Designing a minibinder against a viral head-to-tail stopper

The target was the head-to-tail stopper from Halorubrum tailed virus.

Target sequence: MIPNRWTHRLTVERETDSAGTDEYGQPLPGGSETVIGDEPVRYRPESTEYVRTETVERVQRAATVVTRGHLFGELQEGDTLELTPLGGGTTISDVEVVGVEPQYGRHKRPTSLVIEVDGV

Starting binder sequence: QSILLQFIDENAYKFKKLFDKYDLDIEPAAANAWDFVEALGKGDSVEEALEKFKEVDKYYYDDPNKNVEILRKIYEDYLASQ

Folding the sequences together gives this model.
């Protein structure tokens, strides 16, 4: 698929153990590392959908990030996401991975991932 | 660099038409062409951009060189149509 379906760039940060000590021997705070950088993704914000039945029902849909499948196994619970709109605008930070749902087309390996995120 | 990215965004429909013309039916490969387009926009050579495409695309296919050659052909035809 050509890029016009992507909405954001994804950066994924992961907490690391303490980075050592400063010049005075005091422990530095635990750092973070970038495990995925500048990945094109589609961000689907949290939404409400109305399902038409005999009565109208309101369904809440969680926020998700749809990525390419080669990231399968690269993400873990507790990773934090940063989402930067491709067209410009406010970066969404401190987004947390809650779950990863691989999607398979006709391949044995995932073609895309649907990532459930904490909407903060 | 930003001018080239803007050009690519403005021509995304033409790229999609070229993919459809060559029956690039491999949905992951079409999505992975993003890395090729972005590398070109950042000033990489065609060969560098194709390599960045291949590094992602090889995850999905046993013979990624086939898709590299298809993408190269698509891009060459695009240039000739300018």
């Amino acid at each position: 698929m050509i890029p016009n379906r992507w909405t954001h760039r994804l950066t994924v940060e992961r907490e690391t153990d303490s980075a050592g000590t400063d010049e005075y021997g005091q422990p530095l705070p635990g750092g973070s590392e970038t495990v995925i950088g500048d990945e094109p993704v589609r961000y689907r914000p949290e939404s409400t959908e109305y399902v038409r039945t005999e009565t109208v029902e309101r369904v809440q849909r969680a926020a998700t990030v749809v990525t390419r499948g080669h990231l399968f196994g690269e993400l873990q619970e507790g990773d934090t996401l940063e989402l930067t709109p491709l067209g410009g605008g406010t970066t969404i930070s401190d987004v947390e991975v809650v779950g990863v749902e691989p999607q398979y087309g006709r391949h044995k390996r995932p073609t895309s991932l649907v990532i459930e995120v904490d909407g903060v | 660099q930003s001018i080239l990215l803007q050009f690519i965004d403005e021509n995304a429909y033409k790229f999609k038409k070229l993919f459809d013309k060559y029956d690039l039916d491999i949905e992951p490969a079409a999505a992975n062409a993003w890395d090729f387009v972005e590398a070109l926009g950042k000033g990489d050579s065609v060969e560098e951009a194709l390599e960045k495409f291949k590094e992602v695309d090889k995850y999905y296919y046993d013979d990624p060189n086939k898709n590299v050659e298809i993408l190269r052909k698509i891009y060459e035809d695009y240039l000739a149509s300018q």

All structures and effects on binding described here were predicted by computer, and none was measured.

The first design, K16I/W34E, gave a predicted loss of binding relative to the start. In helix 2 of the binder, Trp34 had rested against the target's Pro3, Trp6, Pro40 and Leu86, while Lys16 in helix 1 had no stable contact. The mutant could not be placed reliably on the target. A charged glutamate is probably a poor substitute for a broad ring on such a nonpolar patch, although W34E was not tested alone.

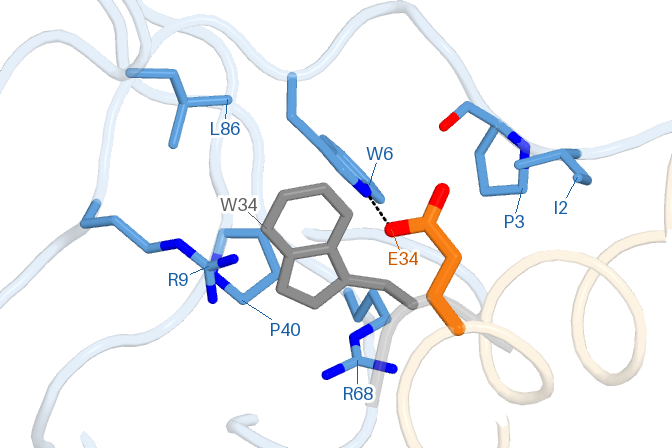
W34E, with the old side chain in gray, the new one in orange, and target residues including Pro3, Trp6, Pro40 and Leu86 in blue. Throughout, dashed lines are the polar contacts of just the one model drawn; a bond that most other predictions lack is treated as absent in the text.

Y59H/Y60R was also predicted to diminish binding. Both tyrosines, in binder helix 3, had lain against the target's Gly69 and His70 and hydrogen-bonded to the backbone there. No dependable binding arrangement emerged after the change. A smaller ring and a flexible, positive side chain may have been unable to cover this surface as the tyrosines did.

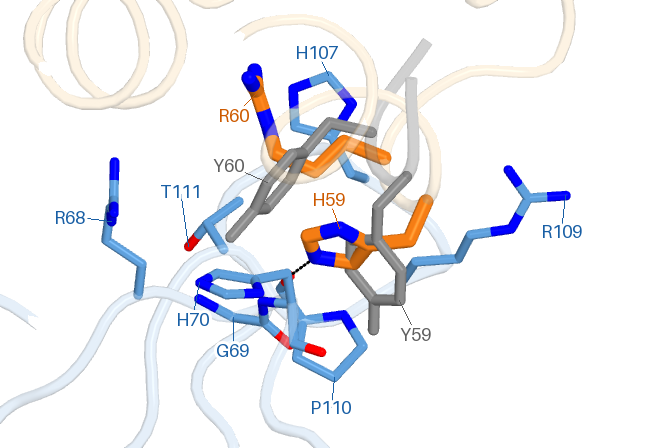
Y59H/Y60R near target residues Gly69, His70, His107 and Arg109.

With D35I/D62Q came a large predicted loss. The binder's Asp35, in helix 2, had formed a salt bridge with target Arg68, whereas its loop residue Asp62 had no regular partner. Isoleucine cannot pair with a charge, which may be why the modelled complex became uncertain.

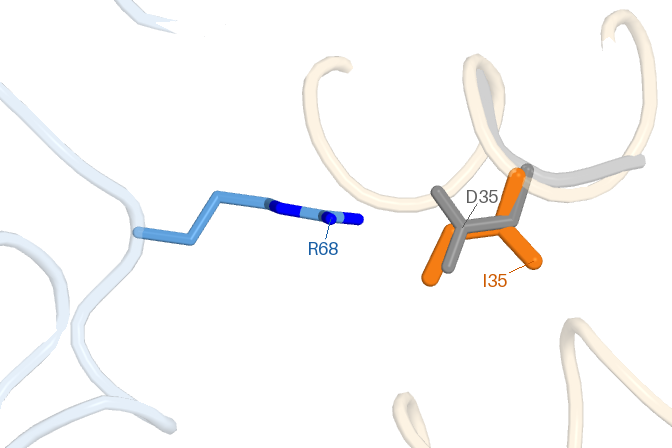
D35I beside the target's Arg68.

D35A/D62E, at the same positions, was predicted to diminish binding sharply, and the binder's placement was again unclear. Alanine is too small to crowd the site, and glutamate preserved the charge at position 62. Together, the two designs pointed to the missing salt bridge with target Arg68 as the likeliest cause.

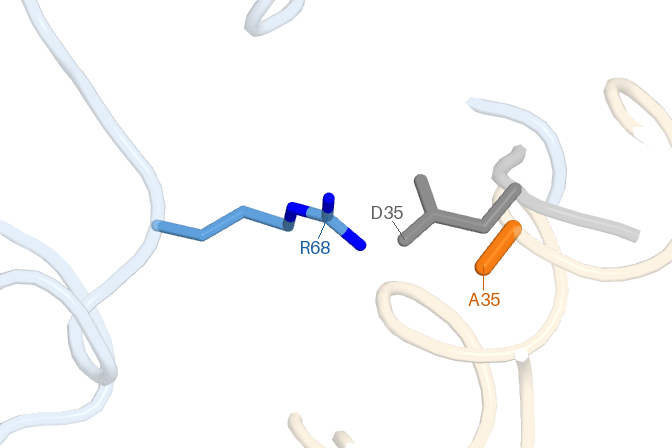
D35A beside the target's Arg68.

E38I/Y60S produced a large predicted loss. It removed both the salt bridge from Glu38, in binder helix 2, to target Arg9 and the ring that binder Tyr60 laid against target Gly69 and His70. The mutant had no trustworthy position on the target, and either change could have been responsible.

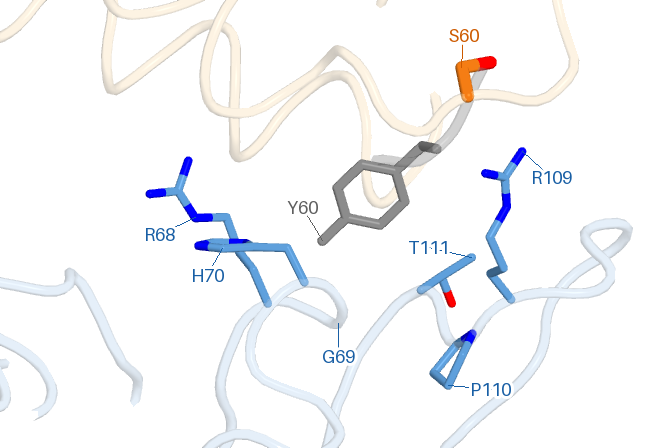
Y60S, with the variant overlaid on the earlier design's pose, near target Gly69, His70 and Thr111.

P28Q/E55A brought a predicted gain and became the best design so far. Pro28 in binder helix 2 had sat against target His107 and Thr111, while the new glutamine only grazed Thr111. Position 55 in helix 3 made no lasting contact either way. Elsewhere, target Arg106 gained a salt bridge from binder Asp23 and a hydrogen bond from the backbone of binder Leu24, and binder Ala31 settled against target Trp6. Some packing on target Pro3 and Gly69 was lost. Replacing the rigid proline may have let the neighboring loop adjust, but the mutations were not separated. Both were carried forward.

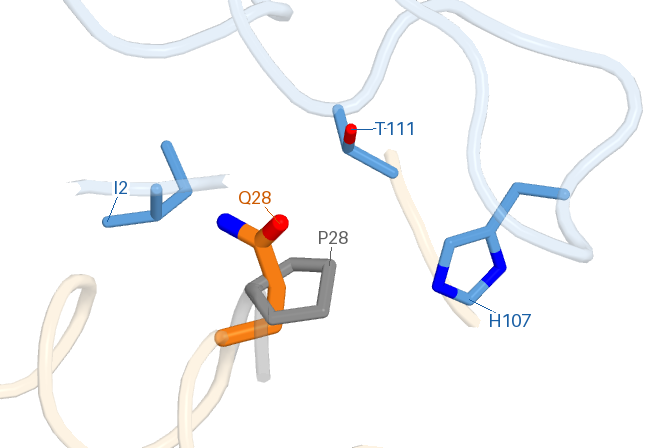
P28Q with target residues Ile2, His107 and Thr111.

Added to that design, E10I/D57E/D77E was predicted to boost binding, and all three mutations were kept. These positions, in binder helices 1, 3 and 4, had no steady hold on the target before or after, so direct contacts did not explain the gain. Elsewhere, the binder's Gln1 met target Asn4, its Asn32 hydrogen-bonded to target Arg68, and its Tyr60 exchanged contacts with target Gly69 and Thr111 for packing against His107. Binder Trp34 lost touch with target Leu86.

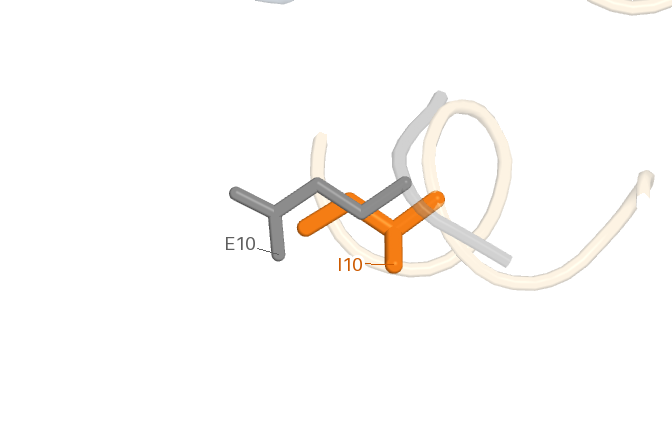
E10I, with no target residue near enough to be drawn.

For Q28D/A30G/A31D, all in binder helix 2, the result was a large predicted loss against the best design so far. Binder Asp28 hydrogen-bonded to target His107, which the glutamine had only brushed, and position 30 remained without a partner. Binder Asp31 kept alanine's contacts with target Trp6 and Arg68 and added a salt bridge to Arg5. However, the binder shifted, its Gln1 left target Asn4 and Trp6, and its Asp23 lost the bridge to target Arg106. The new bonds apparently did not repay those losses, and glycine may also have loosened the helix.

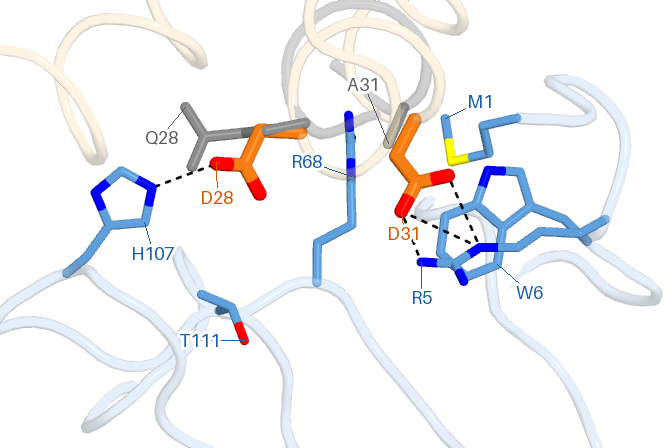
Q28D/A31D among target residues Arg5, Trp6, Arg68 and His107.

L24R/A31D/N32K was predicted to diminish binding greatly. In the binder's loop, Leu24 had lightly touched target Arg106, and arginine now put a like charge beside it. In helix 2, Lys32 lost asparagine's hydrogen bond to target Arg68. Binder Asp31 again paired with target Arg5, and again the binder moved and gave up its Gln1 and Asp23 contacts. The repetition cast suspicion on A31D, though added positive charge near the target's arginines probably hurt too.

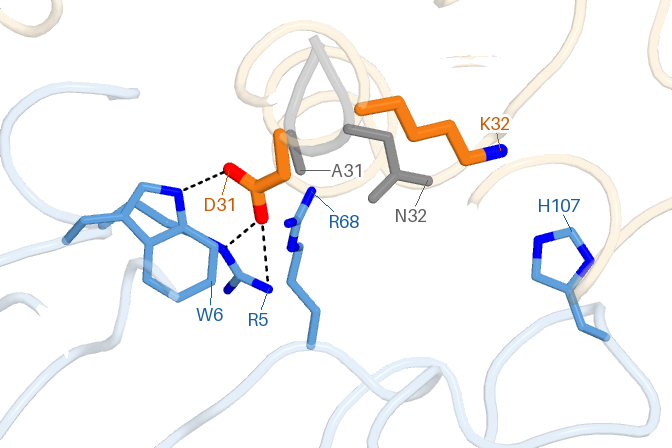
A31D/N32K with target residues Arg5, Trp6, Arg68 and His107.

A large predicted loss followed D25N/A31T/Y59W. The binder's loop residue Asp25 had leaned on target Arg106, and neutral asparagine no longer did. Binder Thr31 packed against target Trp6 and Arg68 but lacked alanine's backbone hydrogen bond to Arg68. Binder Trp59 kept the tyrosine's partners, reached target Phe72 and added hydrogen bonds, yet the binder's Gln1 contacts and Asp23 salt bridge disappeared. Every design that enlarged Ala31 had shared those losses, suggesting that the position had little room to spare.

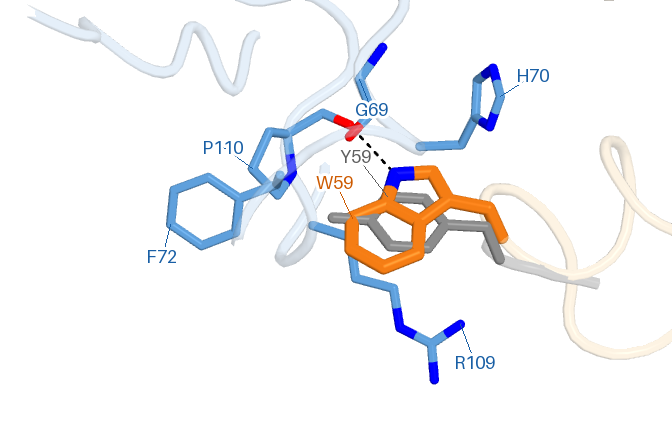
Y59W among target residues Gly69, His70, Phe72, Arg109 and Pro110.

Q6D/E57Q led to a steep predicted loss. Gln6 in binder helix 1 had only skimmed target Asn4, and aspartate made no stable contact, nor did either residue at binder position 57. The binder's Gln1 came away from target Asn4 and Trp6, and its Tyr60 from target Arg109, although some packing appeared elsewhere. The contacts at the mutated sites did not account for so large an effect.

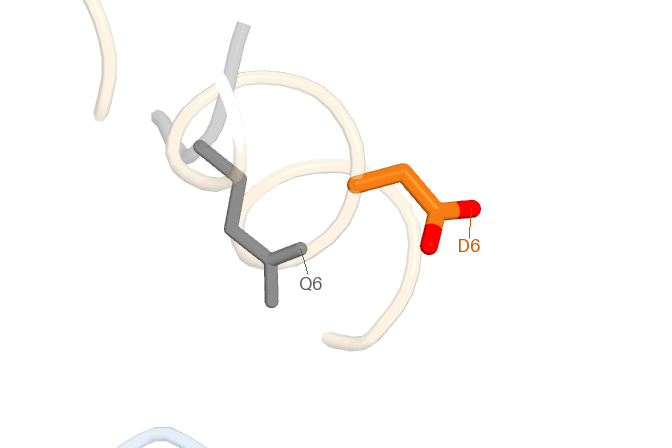
Q6D, with the old binder overlaid on the new pose and no target residue close enough to show.

L5F/Y59I was predicted to diminish binding markedly. In binder helix 1, Leu5 had touched target Trp6, whereas phenylalanine met Pro3 instead. Binder Ile59 still reached target His70 and Arg109 but lost the tyrosine's contacts with Gly69 and Pro110. The binder's Gln1 contacts also went, as did the packing of its Val56 on target His70. A short, branched side chain probably covered this patch less well than a flat ring, though L5F may have contributed.

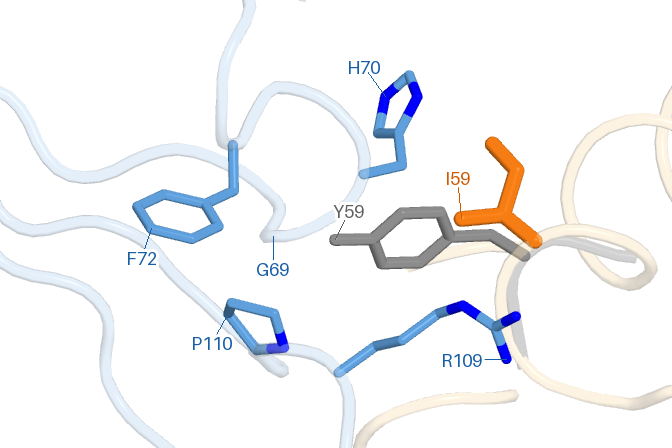
Y59I near target residues Gly69, His70, Arg109 and Pro110.

D9E/W34Y gave a large predicted loss. Binder position 9, in helix 1, stayed at the fringe near target Asn4. Binder Tyr34 retained packing with target Trp6 and Pro40 but did not reach Arg9 and Arg68 as tryptophan had. Meanwhile, binder Tyr60 traded target Arg109 and Pro110 for Gly69 and His70. Taken with the W34E design, this suggested that the site favored the full breadth of tryptophan's double ring.

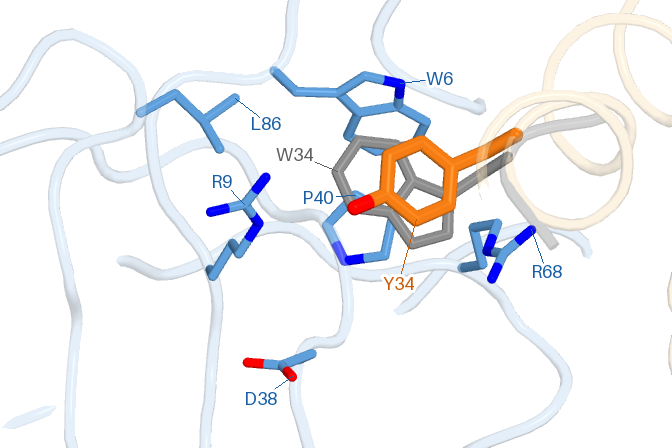
W34Y with target residues Trp6, Arg9, Pro40, Arg68 and Leu86.

D44E/K58E yielded a predicted gain, and both mutations joined the best design so far. Neither binder position, 44 in a loop or 58 in helix 3, contacted the target consistently before or after. Binder Trp34 regained target Leu86, but that had also happened in poorer designs, so it was not a sufficient explanation. Swapping lysine for glutamate made the binder more negative, which may have suited the arginine-rich target surface from a distance.

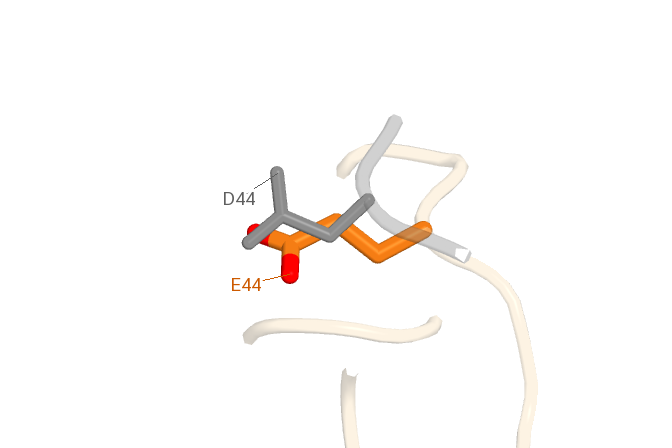
D44E, with no target residue within drawing range.

V56I/Y59F, in binder helix 3, was predicted to diminish binding substantially. Binder Ile56 lay against target His70 as valine had, and binder Phe59 kept the tyrosine's contacts. The visible change was next door, where binder Tyr60 lost its packing on target Arg109 and Pro110 and its hydrogen bond to the Pro110 backbone. Either the extra bulk at 56 or the missing hydroxyl at 59 may have disturbed that neighbor.

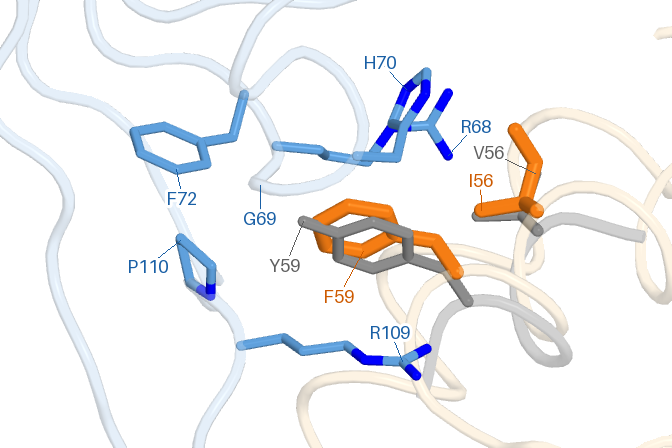
V56I/Y59F beside target residues Gly69, His70, Arg109 and Pro110.

K42I/Y61W resulted in a large predicted loss. Lys42 in binder helix 2 had made only glancing contact with target Asp38, while the binder's loop residue Tyr61 had both packed against and hydrogen-bonded to target His107. The mutant could not be positioned with confidence. Tryptophan is bulkier and lacks tyrosine's hydroxyl, so it may have fitted poorly, although losing a positive charge near target Asp38 could also have mattered.

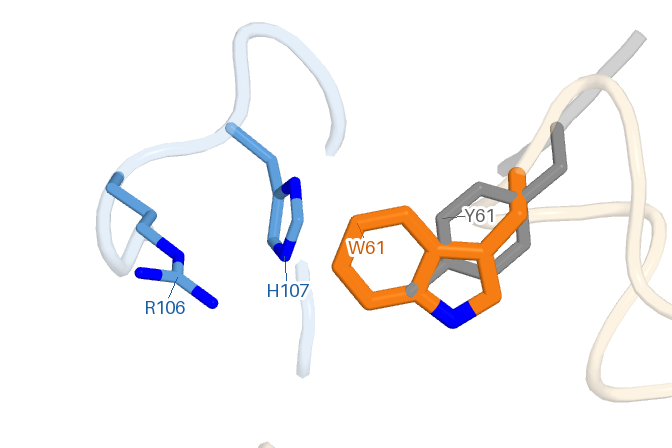
Y61W next to the target's Arg106 and His107.

The best design overall carried E10I/P28Q/D44E/E55A/D57E/K58E/D77E. It showed a large predicted gain over the start, and its interface was modelled with confidence.

Final binder sequence: QSILLQFIDINAYKFKKLFDKYDLDIEQAAANAWDFVEALGKGESVEEALEKFKAVEEYYYDDPNKNVEILRKIYEEYLASQ

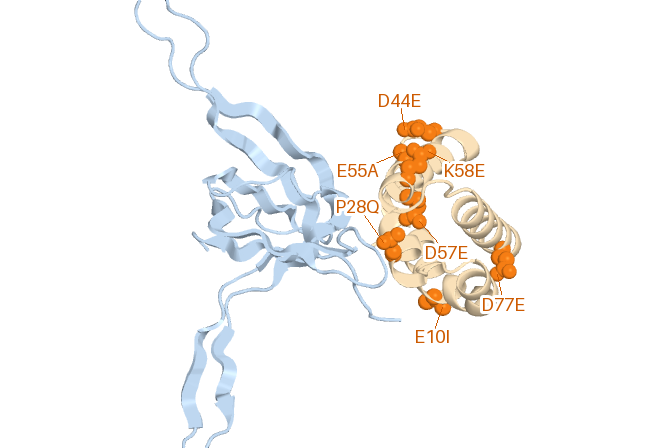
The whole final complex, with the target in pale blue, the binder in pale orange and the side chains that differ from the start as orange spheres.

The predictions favored a binder that combined aromatic packing with acidic partners for the target's arginines. The binder's Trp34 covered target Trp6, Arg9, Pro40 and Leu86. Its Tyr59, Tyr60 and Tyr61, supported by Val56, supplied packing and hydrogen bonds across target Gly69, His70, His107, Arg109 and Pro110. In the final model, binder Asp35 paired with target Arg68, binder Glu38 with target Arg9, binder Asp23 with target Arg106, and binder Asp9 and Glu27 with target Arg5. A small alanine at binder position 31 fitted against target Trp6, binder Ile10 touched target Met1, and the binder's Gln1, Gln28 and Asn32 provided hydrogen bonds.

The predictions disfavored designs that replaced those aromatic residues, even with similar rings, removed the acids at binder positions 25, 35 or 38, enlarged Ala31, or placed positive charges near target Arg68 and Arg106. Because mutations always came in groups, these preferences remained inferences. The predicted gains came from designs that kept the central side chains intact while replacing the binder's Pro28 or adjusting positions outside the main contacts.